Fitting a nanobody to a transcriptional regulator

An acidic protein surface poses a chemical problem: its carboxylates are comfortable in water and costly to bury without partners, while the hydrocarbon side chains among them favor being covered. The site considered here, on a transcriptional regulator from Pseudomonadota, mixes glutamates, small polar residues and hydrophobic ones across loops and a helical stretch. The binder is a nanobody of 121 residues. All structures and effects described here come from computation, and none has been measured in an experiment.

Target sequence: MKKLNVTIKLEMSVPDDWELVETSEGGHVLKLPNKQFLDLAIEPLFASNPEETWSSTEDNDVLNDILDMVESEDVAYEFVTH

Starting nanobody: QVQLQESGGGLEQPGGSLRLSCATSGVIVSSVNIGWYRQAPGKQRELVATFRRSGSTKYADFVEGRFTISRDNAKNTVYLQMNGLRPEDTAVYYCHALYANLLSKELIEYWGQGTQVTVSS

Here is the predicted structure of the unmutated complex.
């Protein structure tokens, strides 16, 4: 087994009235107007060829194996100023 | 609370047709992989067809073009159109939803109660 770090950076332009709020589990979600909330997810997708269509799998065991490889996760949101 | 409710099963003759429906609540059908498994007596549950979250579909080899899965997002329902029925298609058909998220480290799986399809020999 070897270690893999995955880093995902999104730079977004969002409406001024979006807010960052903490959930009861200690994570964060975005609060939108009208009591809507938004969170981000990462779905494992597979392809037999990287130039072809990527899809999930129906194989529960494959999905569990991939999920078990995630040792830790940390998602950080930051509203930035100029 | 997620619920998957199958309907449309019944008794049919070889070569006949049935349309199965899976009405869902508590989950949006376009947000999960959703489809159909079947289990015949004495056999393991096997995939029939799935409509993936991405919009792609997959069919088991034994379907041989006879079945079509479709998704109606407005009705939050998935269908299995079964044509050219054979006695070997006799089984309980289950609606199945699957979702995985690497950030939450969740694998969420839901099963319906099943609907019986019987094709006379």
């Amino acid at each position: 087994m070897k270690k893999l770090n995955v880093t995902i950076k999104l730079e977004m332009s969002v409406p001024d009235d979006w807010e960052l709020v903490e959930t009861s589990e200690g994570g964060h979600v975005l609060k939108l107007p009208n009591k809507q909330f938004l969170d981000l997810a990462i779905e494992p997708l597979f392809a037999s060829n990287p130039e072809e269509t990527w899809s999930s799998t129906e194989d529960n065991d494959v999905l569990n194996d991939i999920l078990d490889m995630v040792e830790s996760e940390d998602v950080a949101y930051e509203f930035v100023t100029h | 609370q997620v619920q998957l409710q199958e309907s449309g099963g019944g008794l049919e003759q070889p070569g006949g047709s049935l349309r199965l429906s899976c009405a869902t609540s508590g989950v949006i059908v376009s947000s999960v992989n959703i489809g159909w498994y079947r289990q015949a007596p004495g056999k393991q549950r096997e995939l029939v067809a799935t409509f993936r979250r991405s919009g792609s579909t997959k069919y088991a080899d034994f379907v041989e073009g006879r079945f079509t899965i479709s998704r109606d997002n407005a009705k939050n329902t998935v269908y299995l159109q079964m044509n050219g029925l054979r006695p070997e298609d006799t089984a309980v058909y289950y609606c199945h939803a699957l979702y995985a998220n690497l950030l939450s480290k969740e694998l969420i799986e839901y099963w319906g109660q099943g609907t019986q399809v019987t094709v006379s020999s």

Residues are numbered sequentially along each chain, without an antibody numbering scheme. Substitutions are always in the binder, mostly in its variable loops (CDRs), and each variant is compared with the incumbent, the best design so far. The first incumbent is the starting nanobody, which the model cannot place reliably on the target.

The substitution R52Y, in CDR2, is predicted to strengthen binding greatly. The complex now has a defined arrangement, with the tyrosine lying against target S55, S56 and T57 and hydrogen bonding to target E58. A flat ring with a hydroxyl plausibly suits this loop because it can both cover small residues and satisfy a carboxylate. This variant becomes the incumbent.

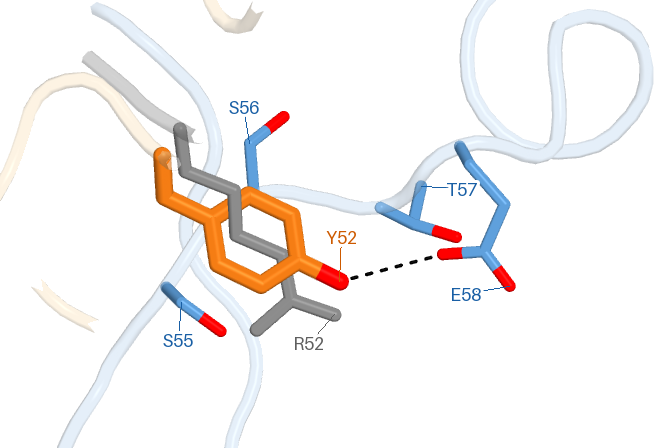
R52Y beside target S55, S56, T57 and E58, with the old side chain in gray, the new one in orange and target residues in blue. Dashes in these pictures mark polar contacts in a single prediction; the discussion ignores those that don't recur across predictions.

With L98T and N101V together in CDR3, predicted affinity is much lower. In the incumbent, L98 rests against target E58, N60 and L63, while N101 touches target A41 and hydrogen bonds to the backbone of I42. The variant has no dependable placement. Threonine offers less hydrophobic surface and valine has no polar side-chain group, so either could be responsible.

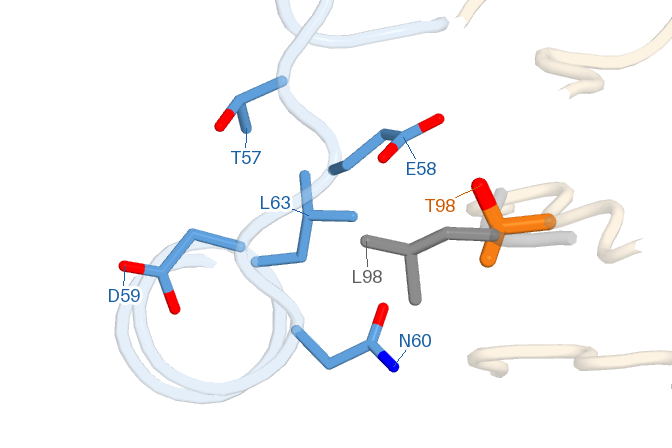
Position 98 in the L98T substitution, with target T57, E58, D59, N60 and L63.

Combining R53S in CDR2 with Y99R in CDR3 is expected to reduce affinity. Both positions face target E43. The salt bridge from R53 gives way to a serine hydrogen bond, and R99 finds no lasting partner where the tyrosine leaned on the glutamate. Binder N33 also loses its hydrogen bond to E43. The hold on this glutamate appears to loosen, though the two substitutions cannot be judged separately.

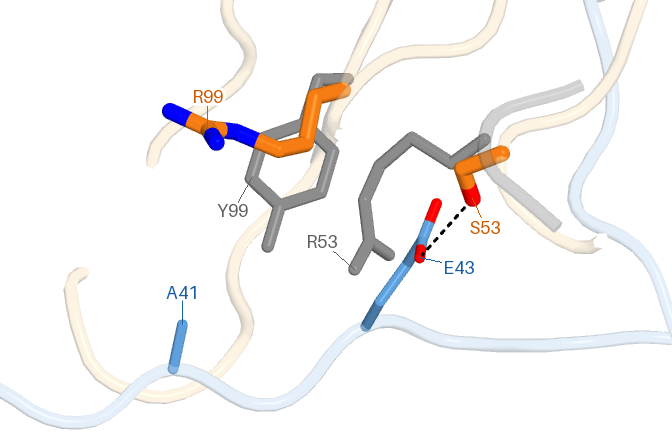
R53S and Y99R with target A41 and E43.

The CDR3 pair Y99F and N101D comes out ahead in the prediction. F99 keeps the contact with target E43 and adds A41, while D101, like the asparagine, touches A41 and hydrogen bonds to the backbone of target I42. Elsewhere, binder Y37 loses a hydrogen bond to the backbone of target E58, and binder L107 leaves target L67. The ring may sit better without its hydroxyl, but the contacts do not settle which substitution helps. Both are carried forward.

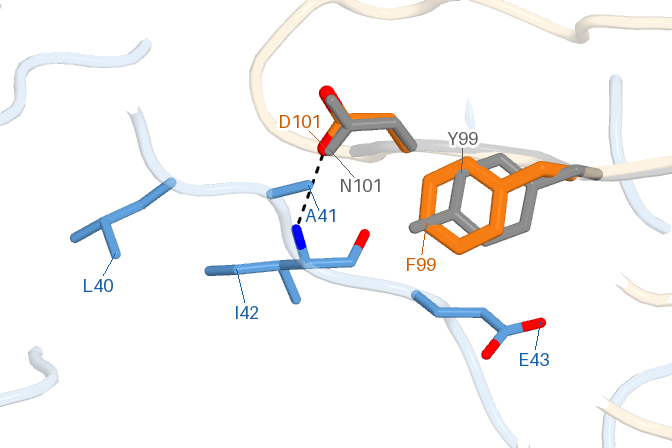
Y99F and N101D with target L40, A41, I42 and E43.

N33P, in CDR1, makes the nanobody far less likely to bind, by the model. The asparagine's hydrogen bond to target E43 disappears, proline only grazes target E43 and S56, and binder F99 slips off target A41. Proline also restricts the backbone and removes its amide hydrogen, so the harm may extend to the shape of the loop.

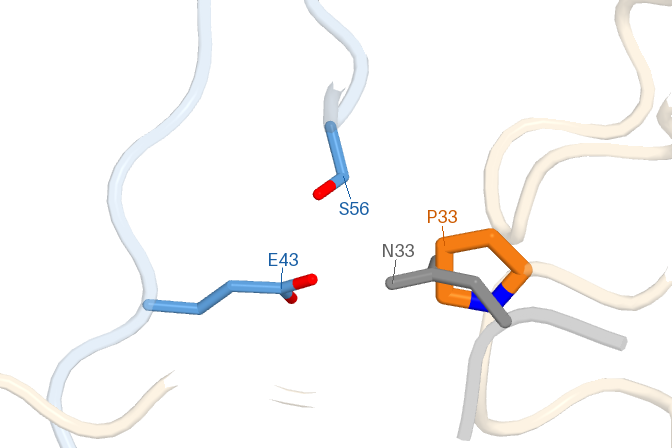
N33P with target E43 and S56.

T50N, in CDR2, is predicted to weaken binding. The threonine has no persistent contact with the target in this incumbent, and the asparagine merely brushes target E58. Binder A100 loses its contact with target L67, which hints at a shift in seating, but the local contacts explain little.

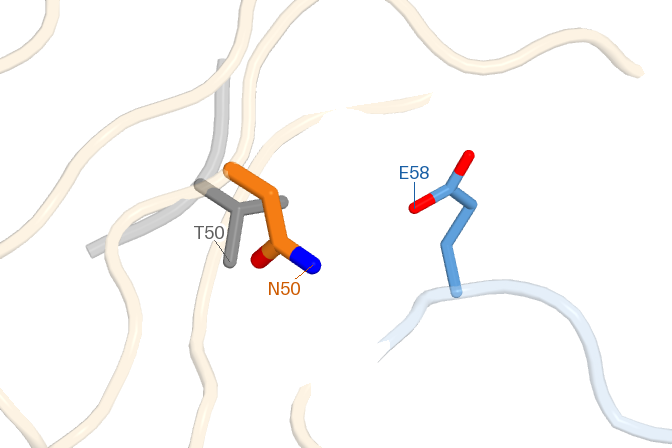
T50N with target E58.

Predicted affinity is far lower for L102V, in CDR3. Both residues form a backbone-to-backbone hydrogen bond with target I42 and sit against I42 and P44, but valine touches target L67 in place of V70. Binder F99 loses target E43, and binder A100 loses P44 and L67, although Y52 gains a hydrogen bond to the backbone of target S56. A shorter side chain, branched next to the backbone, seems to unsettle its neighbors in the loop.

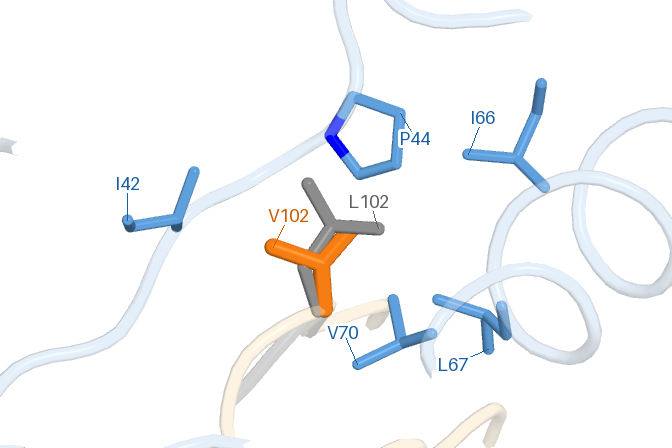
L102V with target I42, P44, I66, L67 and V70.

D101Y is expected to reduce affinity sharply. Aspartate fits against target A41 and bonds to the I42 backbone, whereas with tyrosine the model finds no convincing complex. Together with the earlier asparagine and valine designs, this suggests that the position needs a compact polar side chain.

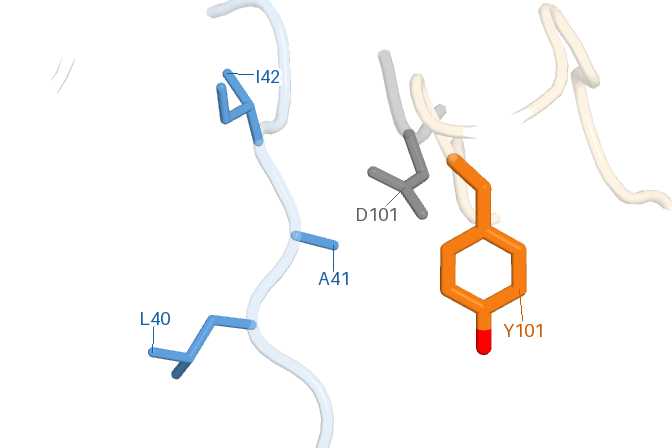
D101Y with target L40, A41 and I42.

L103D, also in CDR3, comes out far behind in the prediction. The leucine nestles among target L40, A41, I42 and V75, and with aspartate the binder's placement becomes uncertain. The likely reason is that a carboxylate must give up water to enter this hydrophobic patch and receives little in return.

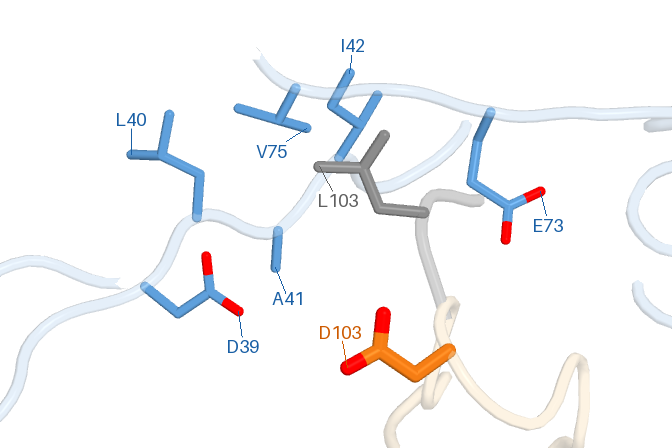
L103D with target D39, L40, A41, I42, E73 and V75, the variant laid onto the earlier design's pose.

Y52R, which restores the starting residue, is predicted to weaken binding severely. Arginine forms a salt bridge with target E58 but gives up the ring's contacts with target S55 and S56. Binder N33 loses its hydrogen bond to target E43, framework L47 leaves target E58, and A100 leaves target L67. An attractive charge pair apparently cannot make up for the fit of the ring.

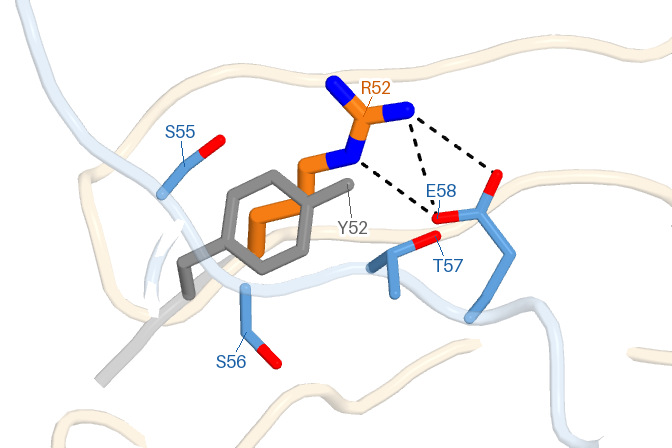
Y52R with target S55, S56, T57 and E58.

L98W is expected to enhance affinity. Where leucine touched target E58 and L63, tryptophan spreads across target S56, T57 and E58, hydrogen bonding to S56 and the backbone of T57. Binder Y52 gains contact with E58, while binder L102 loses target V70. The indole offers a broad face and a hydrogen bond donor, a combination that probably suits this polar loop better than leucine or threonine. W98 joins the incumbent.

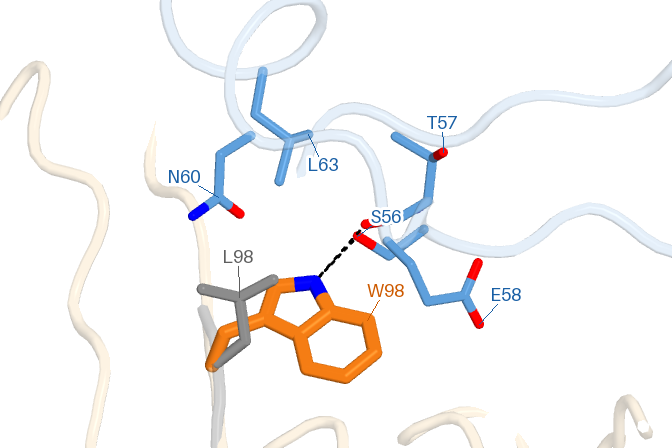
L98W with target S56, T57, E58, N60 and L63.

N33S in CDR1 with L107I in CDR3 leaves predicted affinity essentially unchanged, and the incumbent stays. Isoleucine meets target N60 and L63 just as leucine does. Serine gives up the hydrogen bond to target E43 and only skims E43 and S56. Unless the two effects cancel, that bond is dispensable, and the earlier trouble with proline more likely arose from its backbone constraints.

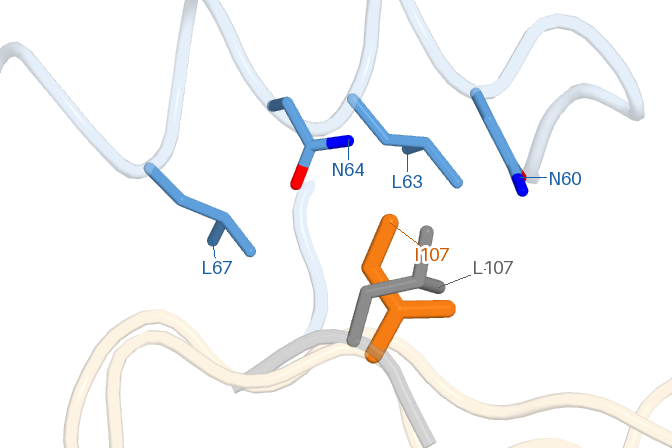
L107I with target N60, L63, N64 and L67.

With L107G, the nanobody is less likely to bind, by the model. Removing the side chain abandons target N60 and L63 and leaves only a faint contact with L67, although binder L102 regains target V70. Since isoleucine appears acceptable, hydrophobic bulk against the helix probably matters more here than exact shape.

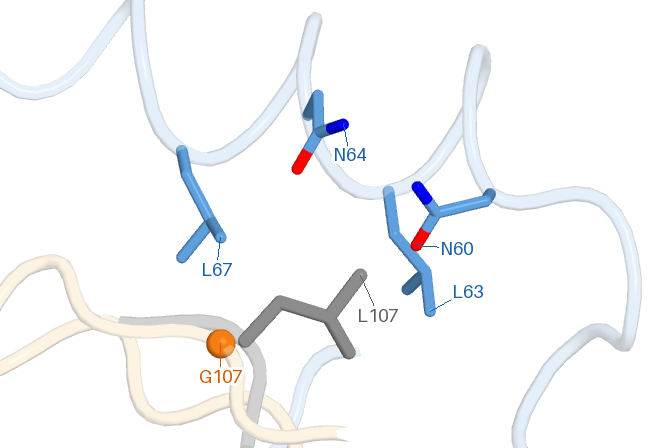
L107G with target N60, L63, N64 and L67.

F99Y together with L102F comes out behind in the prediction. Y99 touches target A41 and E43 as phenylalanine does. F102 keeps the backbone bond and leucine's contacts with target I42, P44 and L67, and also reaches E43, I66 and V70, while binder T50 loses a contact with target E58. Wider contact is therefore no guarantee of a better result. Crowding at 102 or the restored hydroxyl at 99 could be the cause.

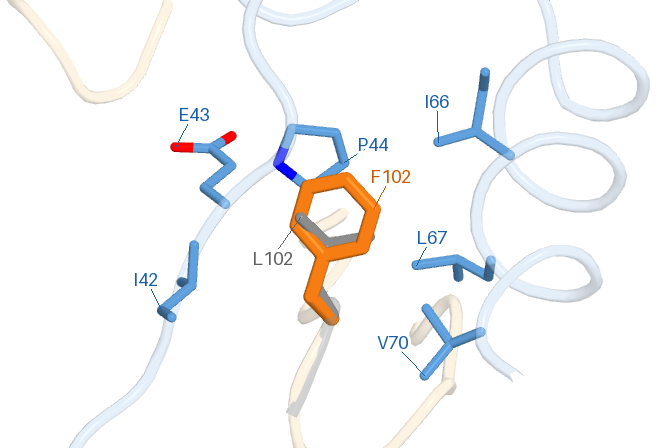
L102F with target I42, E43, P44, I66, L67 and V70.

Y52K is expected to reduce affinity greatly. Tyrosine covers target S55, S56 and E58 and hydrogen bonds to E58, whereas lysine holds on to nothing. As with arginine, a flexible cation seems a poor replacement for the ring, despite the target's acidity.

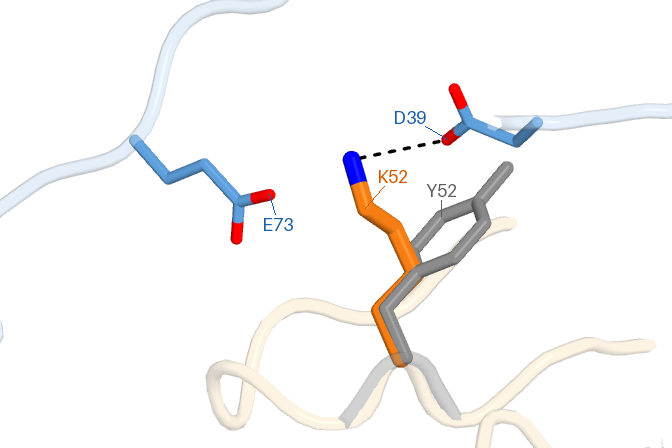
Y52K with target D39 and E73, the old binder laid onto the new pose.

S54G, in CDR2, makes no appreciable difference to predicted binding and is not adopted. Serine has only a glancing contact with target W54, and glycine has no consistent one. Binder T50 again loses its contact with target E58, here without evident cost. Position 54 seems to lie at the margin of the interface.

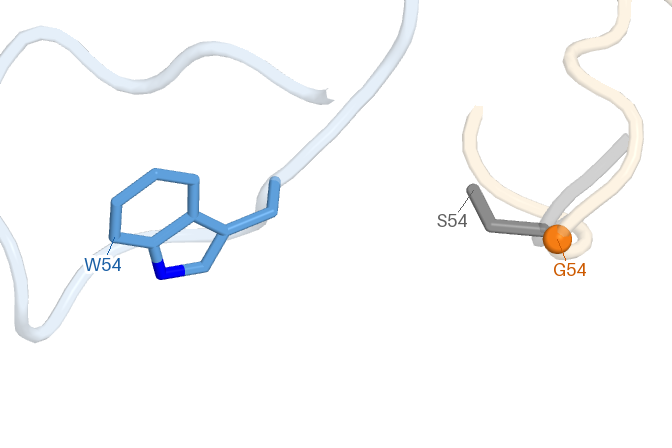
S54G with target W54.

The best design overall carries R52Y, L98W, Y99F and N101D. It comes out far ahead of the starting nanobody in the prediction, with a confidently modelled interface.

Final nanobody: QVQLQESGGGLEQPGGSLRLSCATSGVIVSSVNIGWYRQAPGKQRELVATFYRSGSTKYADFVEGRFTISRDNAKNTVYLQMNGLRPEDTAVYYCHAWFADLLSKELIEYWGQGTQVTVSS

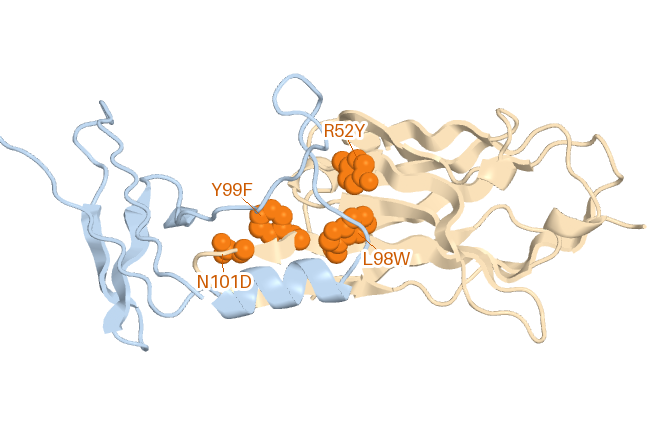
The whole final complex, with the target in pale blue, the binder in pale orange and the side chains that differ from the start as orange spheres.

The predictions favor a binder that meets each part of this site with its own chemistry. Against the target loop from S55 to E58, they favor aromatic side chains that can hydrogen bond, Y52 and W98. Binder L47, T50 and K58 also surround target E58, the lysine forming a salt bridge, while binder R53 pairs with target E43.

Along target L40 to P44, the predictions favor a closely fitted CDR3: phenylalanine at 99, a small polar residue at 101, and leucines at 102 and 103, with the backbone of 102 bonded to target I42. Binder A100 and an aliphatic side chain at 107 cover the target helix around L63, while binder 54 appears tolerant. The changes to avoid are a cation at 52, proline at 33, asparagine at 50, a large ring at 101, valine at 102, a carboxylate at 103 and glycine at 107.